The target is an orphan protein from Paraglaciecola, possibly a single domain of it.

Target sequence: MKLIVGIIAGLVVFNSAANQSTNSAGSLNSTELVKIKKHYEQCVFEKGKLILKKSNLRDAMDFAPLACKKDLLQAKKYFLDRSMKIEVIEQLVDSIEEGIKIDLANELIKTF

Starting nanobody binder, numbered sequentially along the chain: EVQLVESGGGLVQAGGSLRLSCVASGISVNLGAMAWYRQPPGNERDWVATIYKEDTFYADSVKGRFTVSRDNAKNTLYLQMNSLEPEDTATYYCWDYYRIIWGQGTLVTVSS

The predicted pose of the binder on its target:
């Protein structure tokens, strides 16, 4: 049936064949995830640059991600809203935080 | 530029095996969480498997039959698919959670 296939926004998944909407019902809508990631990245880079200017690289690396934890939790909320398994969500959130730390380090090194 | 390219799809009889490859460029496959998703004909994309560090996670429908892995030297993510069933027929996509990118997909057709 054409109209009932998992495209109904936010609707509980139908079954294994009609498919669990946990990952299919826009769960990986690139536009929404990109916006969330951009907010997190902008916050971390802005805080990191500020801390580096007023203190040192170690403090910037340690505290910029912490200062932006609210934005990271928006990514967690995004995954939770799509009913992903909690143990997978925890790994994904950790992965995002580790990725941003790598990108922050690369961004700050440009100033040397 | 970050890019993911899947390959290894094809026609296989039920009970058979295939190994899919996802070659990454511009990003290391071992830095963040990566996943396989699949899109059955006429349906939404469904989560199949996720890998992050040494942890792997699987959808219930593929546990015990599919194995996700990576080869850091070749910068390649793999999906080993055993005991294939007609319900596994889909286009399979590689996904990077941090960069928020998809591959182009590779078609797997399992005939009964």
């Amino acid at each position: 049936m054409k109209l009932i296939v998992g495209i109904i926004a936010g609707l509980v998944v139908f079954n294994s064949a009609a498919n669990q909407s946990t990952n299919s019902a826009g769960s990986l809508n690139s536009t929404e995830l990109v916006k969330i990631k951009k907010h997190y990245e902008q916050c971390v880079f802005e805080k990191g640059k500020l801390i580096l200017k007023k203190s040192n690289l170690r403090d910037a690396m340690d505290f910029a991600p912490l200062a932006c934890k609210k934005d990271l939790l928006q990514a967690k909320k995004y995954f939770l809203d799509r009913s992903m398994k909690i143990e997978v969500i925890e790994q994904l959130v950790d992965s995002i935080e580790e990725g941003i730390k790598i990108d922050l380090a690369n961004e700050l090194i440009k100033t040397f | 530029e970050v890019q993911l390219v899947e390959s290894g799809g094809g026609l296989v009889q039920a009970g058979g095996s295939l190994r899919l490859s996802c070659v990454a460029s511009g990003i290391s496959v071992n830095l963040g969480a990566m996943a396989w998703y699949r899109q059955p004909p006429g349906n939404e994309r469904d989560w199949v498997a996720t890998i992050y560090k040494e942890d792997t996670f699987y959808a219930d429908s593929v546990k015990g039959r599919f194995t996700v892995s990576r080869d850091n030297a070749k910068n390649t993510l793999y999906l080993q698919m055993n005991s294939l069933e007609p319900e596994d027929t889909a286009t399979y996509y590689c996904w990077d959670y941090y960069r928020i990118i998809w591959g182009q997909g590779t078609l797997v057709t399992v005939s009964s």

All structures here are computed, and every verdict on binding is a prediction from a modeled interface, not a measurement.

## Candidate 1

Y52E + W95P replaces two aromatic binder residues. Tyr52 in CDR2 lies against target Gln91, Asp94 and Ser95 and hydrogen-bonds to Asp94, while Trp95 in CDR3 covers target Leu28 and Leu33. The pair is predicted to destabilize the complex severely. No reliable pose emerges. Glutamate may repel Asp94, and proline may distort the backbone while uncovering the leucines.

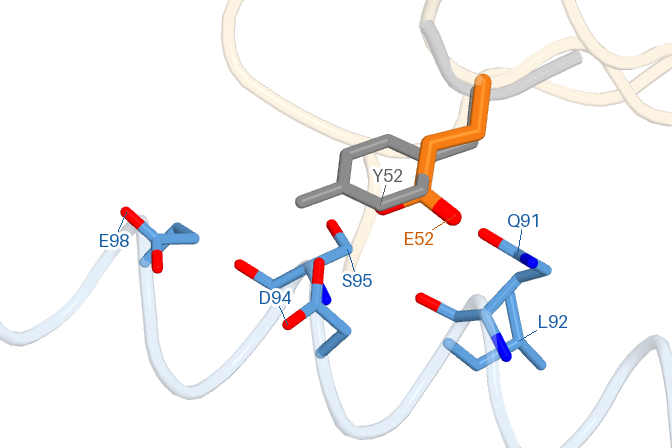
Y52E near target Gln91, Asp94 and Ser95, laid onto the earlier pose, with the old side chain gray, the new one orange and target residues blue. In every panel, a dashed line is a polar contact in that particular model; the text counts only contacts that most of the models share.

## Candidate 2

Y97V + Y98F alters neighboring CDR3 tyrosines. Tyr97 meets target Phe79 and Leu92; Tyr98 nestles among target Lys37, Ile96, Gly99, Ile100 and Asp103, hydrogen-bonding to the last. The candidate is far inferior by the score, with no dependable placement. Valine's short reach or the missing Tyr98 hydroxyl could be responsible.

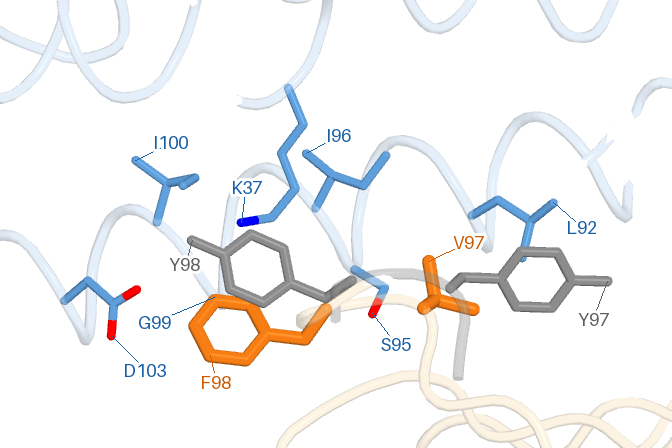
Y97V and Y98F with target Lys37, Leu92, Ile96 and Asp103.

## Candidate 3

In A33P + F57W, CDR1 loses the alanine whose backbone hydrogen-bonds to target Ser95, and CDR2 the phenylalanine resting on target Glu87, Val88 and Gln91. The predicted effect is strongly negative, and the binding mode becomes uncertain. Proline lacks an amide hydrogen and constrains the backbone, while tryptophan may be too bulky.

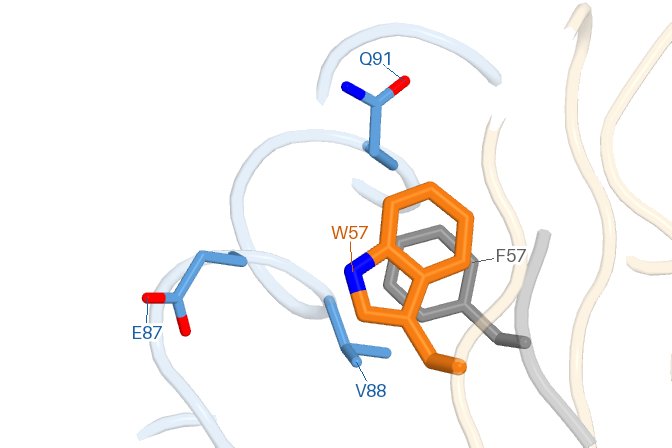
F57W beside target Glu87, Val88 and Gln91.

## Candidate 4

Y52R + Y98N removes the binder tyrosines that hydrogen-bond to target Asp94 and Asp103. This is predicted to be very harmful, leaving no credible pose. Arginine could in principle pair with Asp94, but neither replacement offers a ring tipped with a hydroxyl, which may be what these sites need.

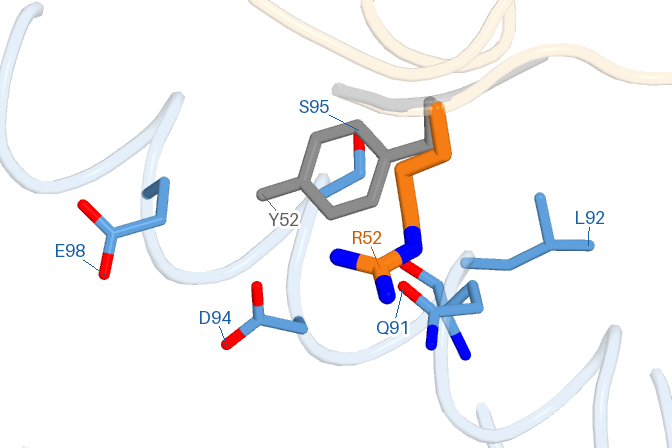
Y52R laid onto the earlier pose near target Gln91, Asp94 and Ser95.

## Candidate 5

Y52F + Y58K + Y97F changes the binder's Tyr52, bonded to target Asp94; Tyr58 in CDR2, whose backbone bonds to target Lys85; and Tyr97, against target Phe79 and Leu92. By the score it is much inferior, and its placement is unresolved. Losing the Asp94 bond or bringing another positive charge near Lys85 might explain this.

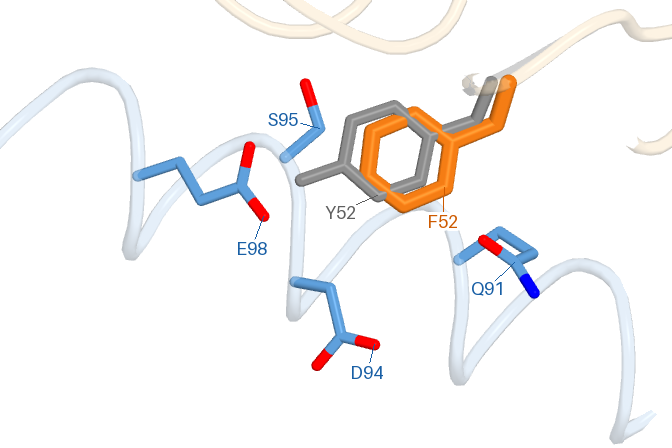
Y52F with target Gln91, Asp94, Ser95 and Glu98.

## Candidate 6

G32F + Y97F adds a side chain to CDR1, where Gly32 only grazes target Ser95, and removes the hydroxyl from Tyr97, beside target Phe79 and Leu92. The swaps are predicted to stabilize the complex, and this becomes the current lead. Phe32 reaches target Gly99, while Phe97 keeps both partners. Glycine leaves an open patch on a helix that a ring can cover, a plausible gain, though neither swap is tested alone.

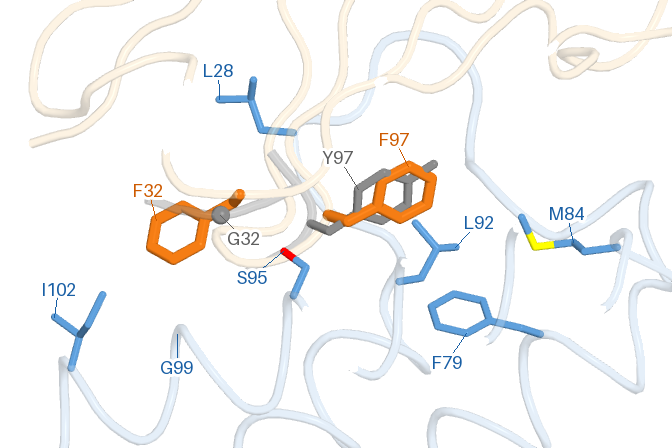
G32F and Y97F with target Phe79, Leu92, Gly99 and Ile102.

## Candidate 7

Y52W + Y98F + I100M alters the tyrosines bonded to target Asp94 and Asp103, plus the binder's Ile100, a CDR3 residue against target Leu33, Val34 and Lys37. Tyr98 now also hydrogen-bonds to the backbone of target Gly99 and Ile100. The predicted effect is sharply negative, with no trustworthy pose. Both hydroxyls are gone, suggesting that aromatic bulk alone is insufficient, although methionine may contribute.

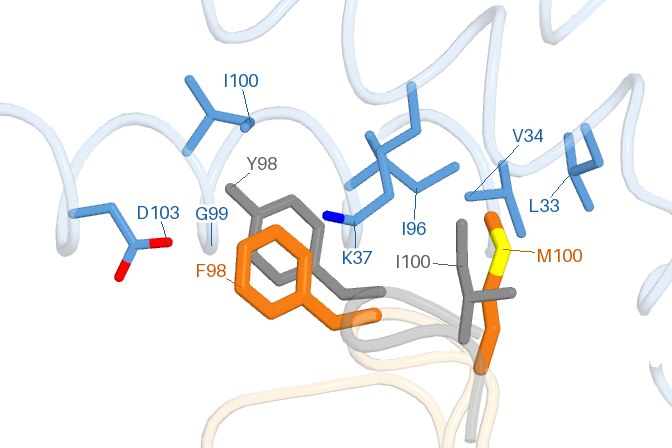
Y98F and I100M among target Leu33, Val34, Lys37 and Asp103.

## Candidate 8

A33Q + F57Y enlarges the binder's Ala33, backbone-bonded to target Ser95, and adds a hydroxyl to Phe57, over target Glu87, Val88 and Gln91. The candidate is markedly inferior by the score and cannot be placed with confidence. Glutamine may not fit where the backbone approaches so closely, or the hydroxyl may be unwelcome.

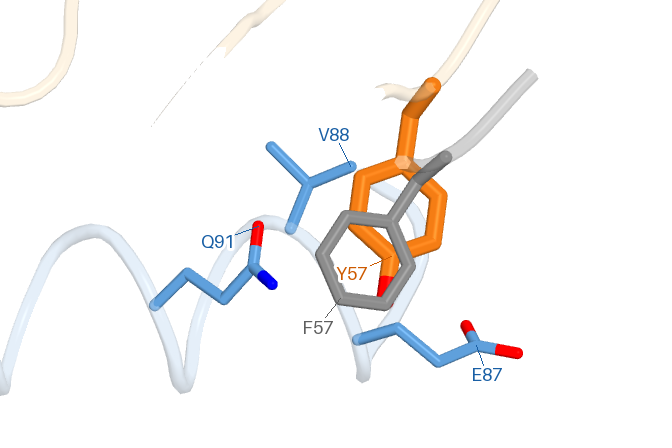
F57Y beside target Glu87, Val88 and Gln91.

## Candidate 9

D55F + R99V removes two binder charges. Asp55 in CDR2 hydrogen-bonds to target Gln91; Arg99 in CDR3 forms a salt bridge with target Asp103 but sits near the like-charged target Lys37. The pair is predicted to be harmless but no help, so the current lead stays. Phe55 leans on Gln91, Val99 merely brushes Lys37, the pose shifts, and Tyr58 loses its backbone bond to target Lys85. New packing and relieved repulsion may offset the lost polar bonds.

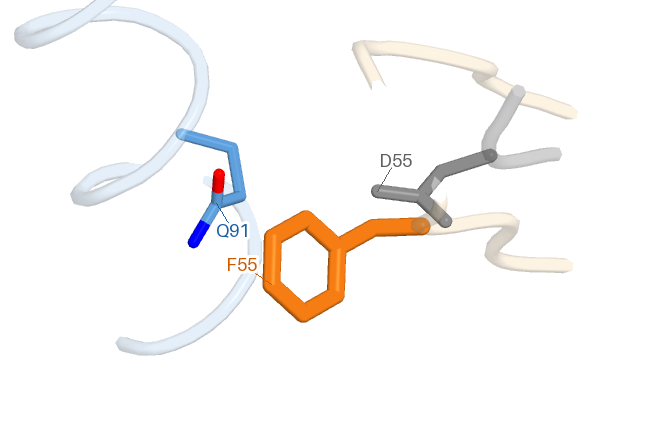
D55F next to target Gln91.

## Candidate 10

Y58F + F97L changes the binder's Tyr58, backbone-bonded to target Lys85, and Phe97, against target Phe79 and Leu92. Substantial destabilization of the complex is predicted, and no clear pose remains. The contacts do not readily explain this, since phenylalanine can make the same backbone bond and leucine is still hydrophobic.

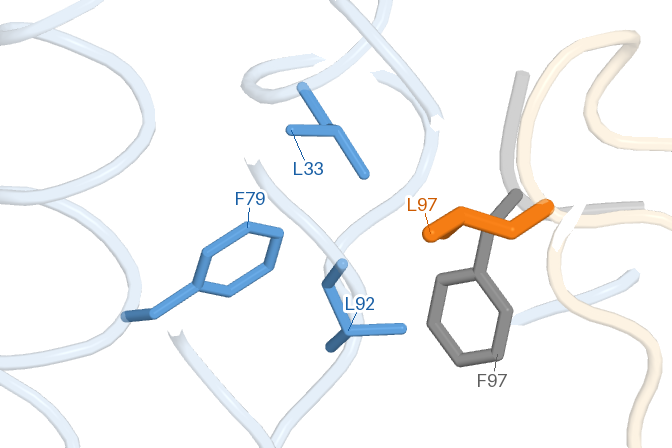
F97L with target Leu33, Phe79 and Leu92.

## Candidate 11

D55Y + F97H replaces the binder's hydrogen-bond partner for target Gln91 and its ring against target Phe79 and Leu92. The predicted effect is negative. Tyr55 rests on Gln91, and His97 keeps both contacts and adds target Ile96. However, the binder's Tyr58 and Asp60 release target Lys85, and Trp95 leaves target Leu33. These losses, or a polar ring in greasy surroundings, probably outweigh the added packing.

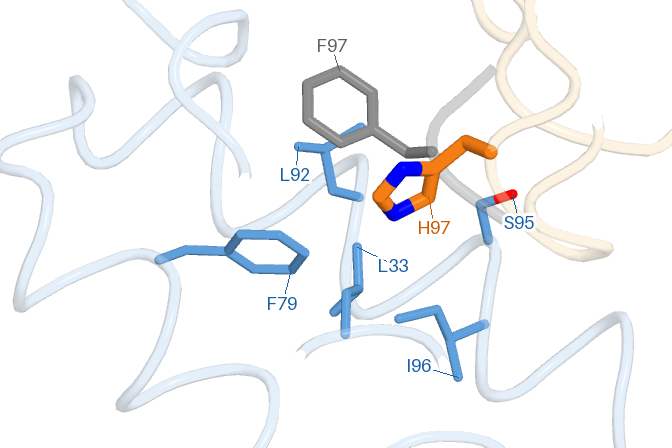
F97H among target Phe79, Leu92 and Ile96.

## Candidate 12

F32L + F57N + Y98P takes away three binder rings: Phe32 over target Gly99, Phe57 over target Glu87, Val88 and Gln91, and Tyr98 between target Lys37 and Asp103. The combination is predicted to be highly harmful, and no convincing pose is found. Much packing surface disappears along with the Tyr98 hydroxyl, so no single swap can be blamed.

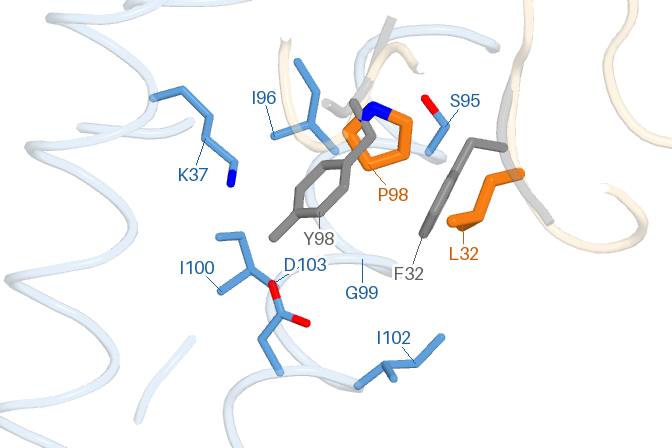
F32L and Y98P near target Lys37, Gly99, Ile102 and Asp103.

## Candidate 13

K53R + I100Y modifies the CDR2 lysine salt-bridged to target Asp94 and the CDR3 isoleucine against target Leu33, Val34 and Lys37. This candidate is inferior by the score. Both new residues retain those contacts, and the binder's Trp95 gains target Ser30, but Tyr98 loses its packing on target Ile96 and its bond to the backbone of target Ile100. The larger Tyr100 may nudge Tyr98 out of position.

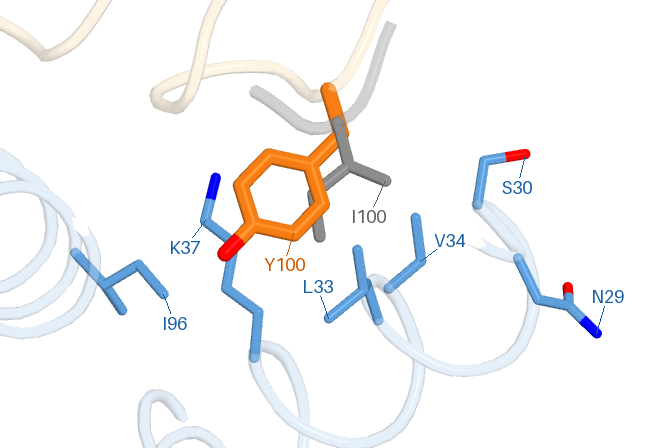
I100Y with target Ser30, Leu33, Val34 and Lys37.

## Candidate 14

F32M + F57L + F97L makes three binder rings aliphatic, at the contacts with target Gly99; with Glu87, Val88 and Gln91; and with Phe79 and Leu92. The swaps are predicted to destabilize the complex. Each keeps its partners, but the pose moves. Lys53 loses its salt bridge to target Asp94, and the hydrogen bonds of Tyr52 and Asp55 give way to ones involving backbone atoms. The rings may help hold these polar groups in register.

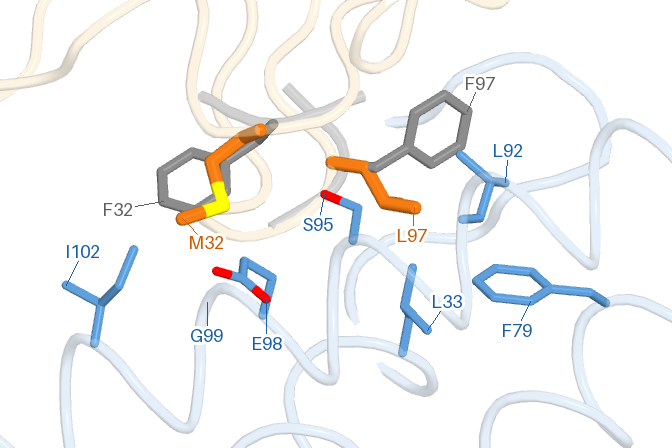
F32M and F97L with target Phe79, Leu92, Gly99 and Ile102.

## Candidate 15

F97Y + I101V restores the hydroxyl beside target Phe79 and Leu92 and shortens Ile101, a CDR3 residue without lasting target contact. The predicted effect is positive, making this the current lead. The pose shifts, Tyr97 keeps Leu92 but loses Phe79, and Val101 makes no steady contact either. The contacts do not explain the gain; an indirect effect on the loop is possible.

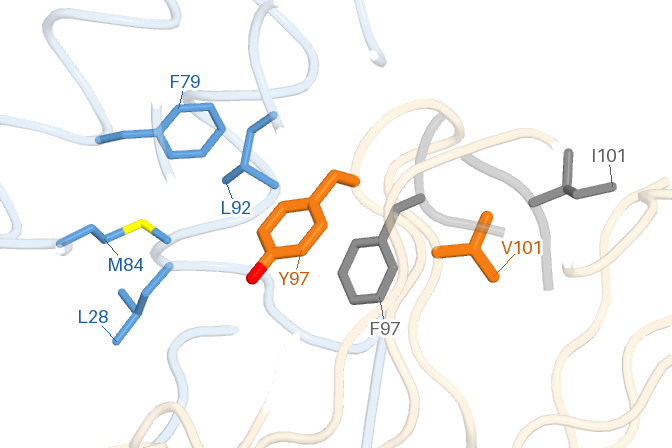
F97Y and I101V, shown with target Leu28, Phe79, Met84 and Leu92.

## Candidate 16

D55N + Y97F + R99I changes the binder's Asp55, now only skimming target Gln91; Tyr97, on target Leu92; and Arg99, between target Asp103 and Lys37. The result is superior by the score and becomes the current lead. Asn55 packs and hydrogen-bonds with Gln91, Phe97 engages target Phe79, Met84 and Leu92, and framework Trp102 gains target Leu28. Ile99 scarcely reaches Lys37, giving up both salt bridge and repulsion. Fuller hydrophobic packing and a well-matched amide may share the credit.

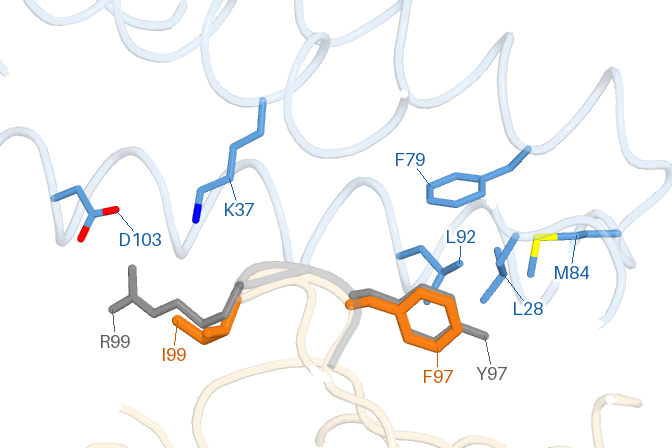
Y97F and R99I with target Lys37, Phe79, Met84, Leu92 and Asp103.

## Candidate 17

F97Y + Y98T alters the binder's Phe97, among target Phe79, Met84 and Leu92, and Tyr98, whose hydrogen bonds now reach target Lys37 as well as Gly99, Ile100 and Asp103. The predicted harm is large, and the pose is indeterminate. Since Tyr97 was tolerated earlier, Thr98 is the likelier cause: it has a hydroxyl but lacks tyrosine's reach.

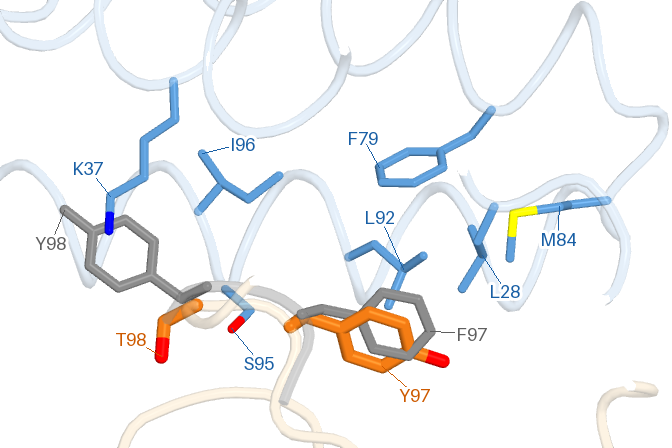
F97Y and Y98T laid onto the earlier pose near target Lys37, Phe79, Leu92 and Ile96.

## Candidate 18

T50Y + Y52H enlarges Thr50, a CDR2 residue touching target Val88, and shortens Tyr52, bonded to target Asp94. The score ranks it as greatly inferior, and no firm binding mode appears. Tyr50 may crowd Val88, while histidine may fall short of Asp94.

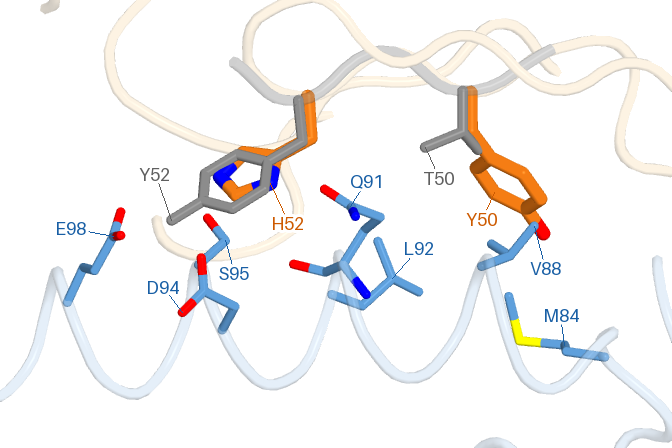
T50Y and Y52H with target Val88, Gln91, Asp94 and Ser95.

## Candidate 19

F32T + Y98H shrinks the binder's Phe32, now covering target Gly99 and Ile102, and replaces Tyr98, seated between target Lys37 and Asp103. The pair is predicted to destabilize the complex heavily, with no reliable placement. Threonine probably covers less of the helix, and histidine is unlikely to reproduce tyrosine's hydrogen bonds.

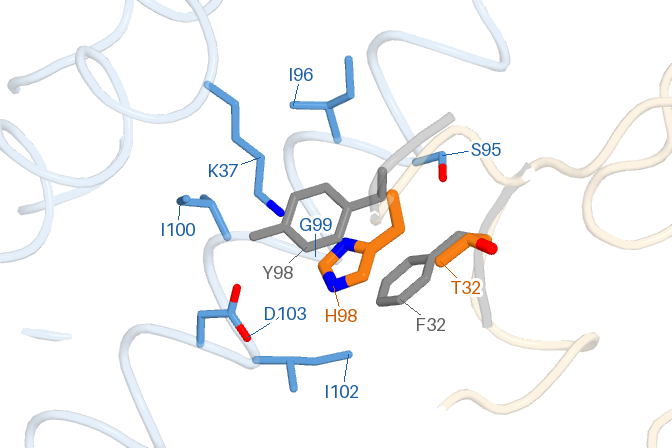
F32T and Y98H laid onto the earlier pose near target Lys37, Gly99, Ile102 and Asp103.

## What the predictions favor

Candidate 16 is the best design, carrying G32F + D55N + Y97F + R99I + I101V. It is far superior to the start by the score, and its modeled interface is confident.

Final sequence: EVQLVESGGGLVQAGGSLRLSCVASGISVNLFAMAWYRQPPGNERDWVATIYKENTFYADSVKGRFTVSRDNAKNTLYLQMNSLEPEDTATYYCWDFYIIVWGQGTLVTVSS

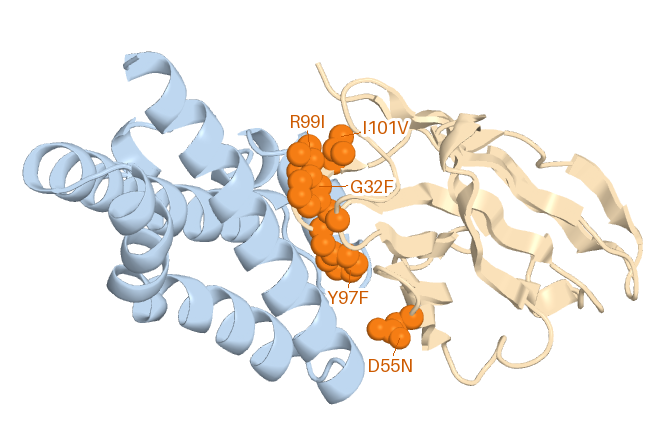
The final complex, with the target pale blue, the binder pale orange and side chains that differ from the start as orange spheres.

The predictions favor aromatic binder residues along the target helix from Glu87 to Asp103. Tyr52 and Tyr98 combine packing with hydrogen bonds to target Asp94 and Asp103. Every candidate replacing either loses its pose, though always alongside other swaps. Phenylalanine suits position 32, over target Gly99 and Ile102, and position 57, over target Val88. It also suits position 97, against target Phe79, Met84 and Leu92, where tyrosine is tolerated too.

Around these, the favored binder keeps Trp95 on target Leu28 and Leu33, isoleucine at 100 against target Leu33 and Val34, and small residues at 33 and 50. Lys53 and Asp60 pair with target Asp94 and Lys85, Tyr58 adds a backbone bond to Lys85, and Asn55 matches target Gln91. The salt bridge from binder position 99 appears dispensable.

The predictions argue against combinations that put proline at contact positions, shrink the main rings, strip the hydroxyl from Tyr52 or Tyr98, or add bulk at binder positions 33, 50, 57 or 100.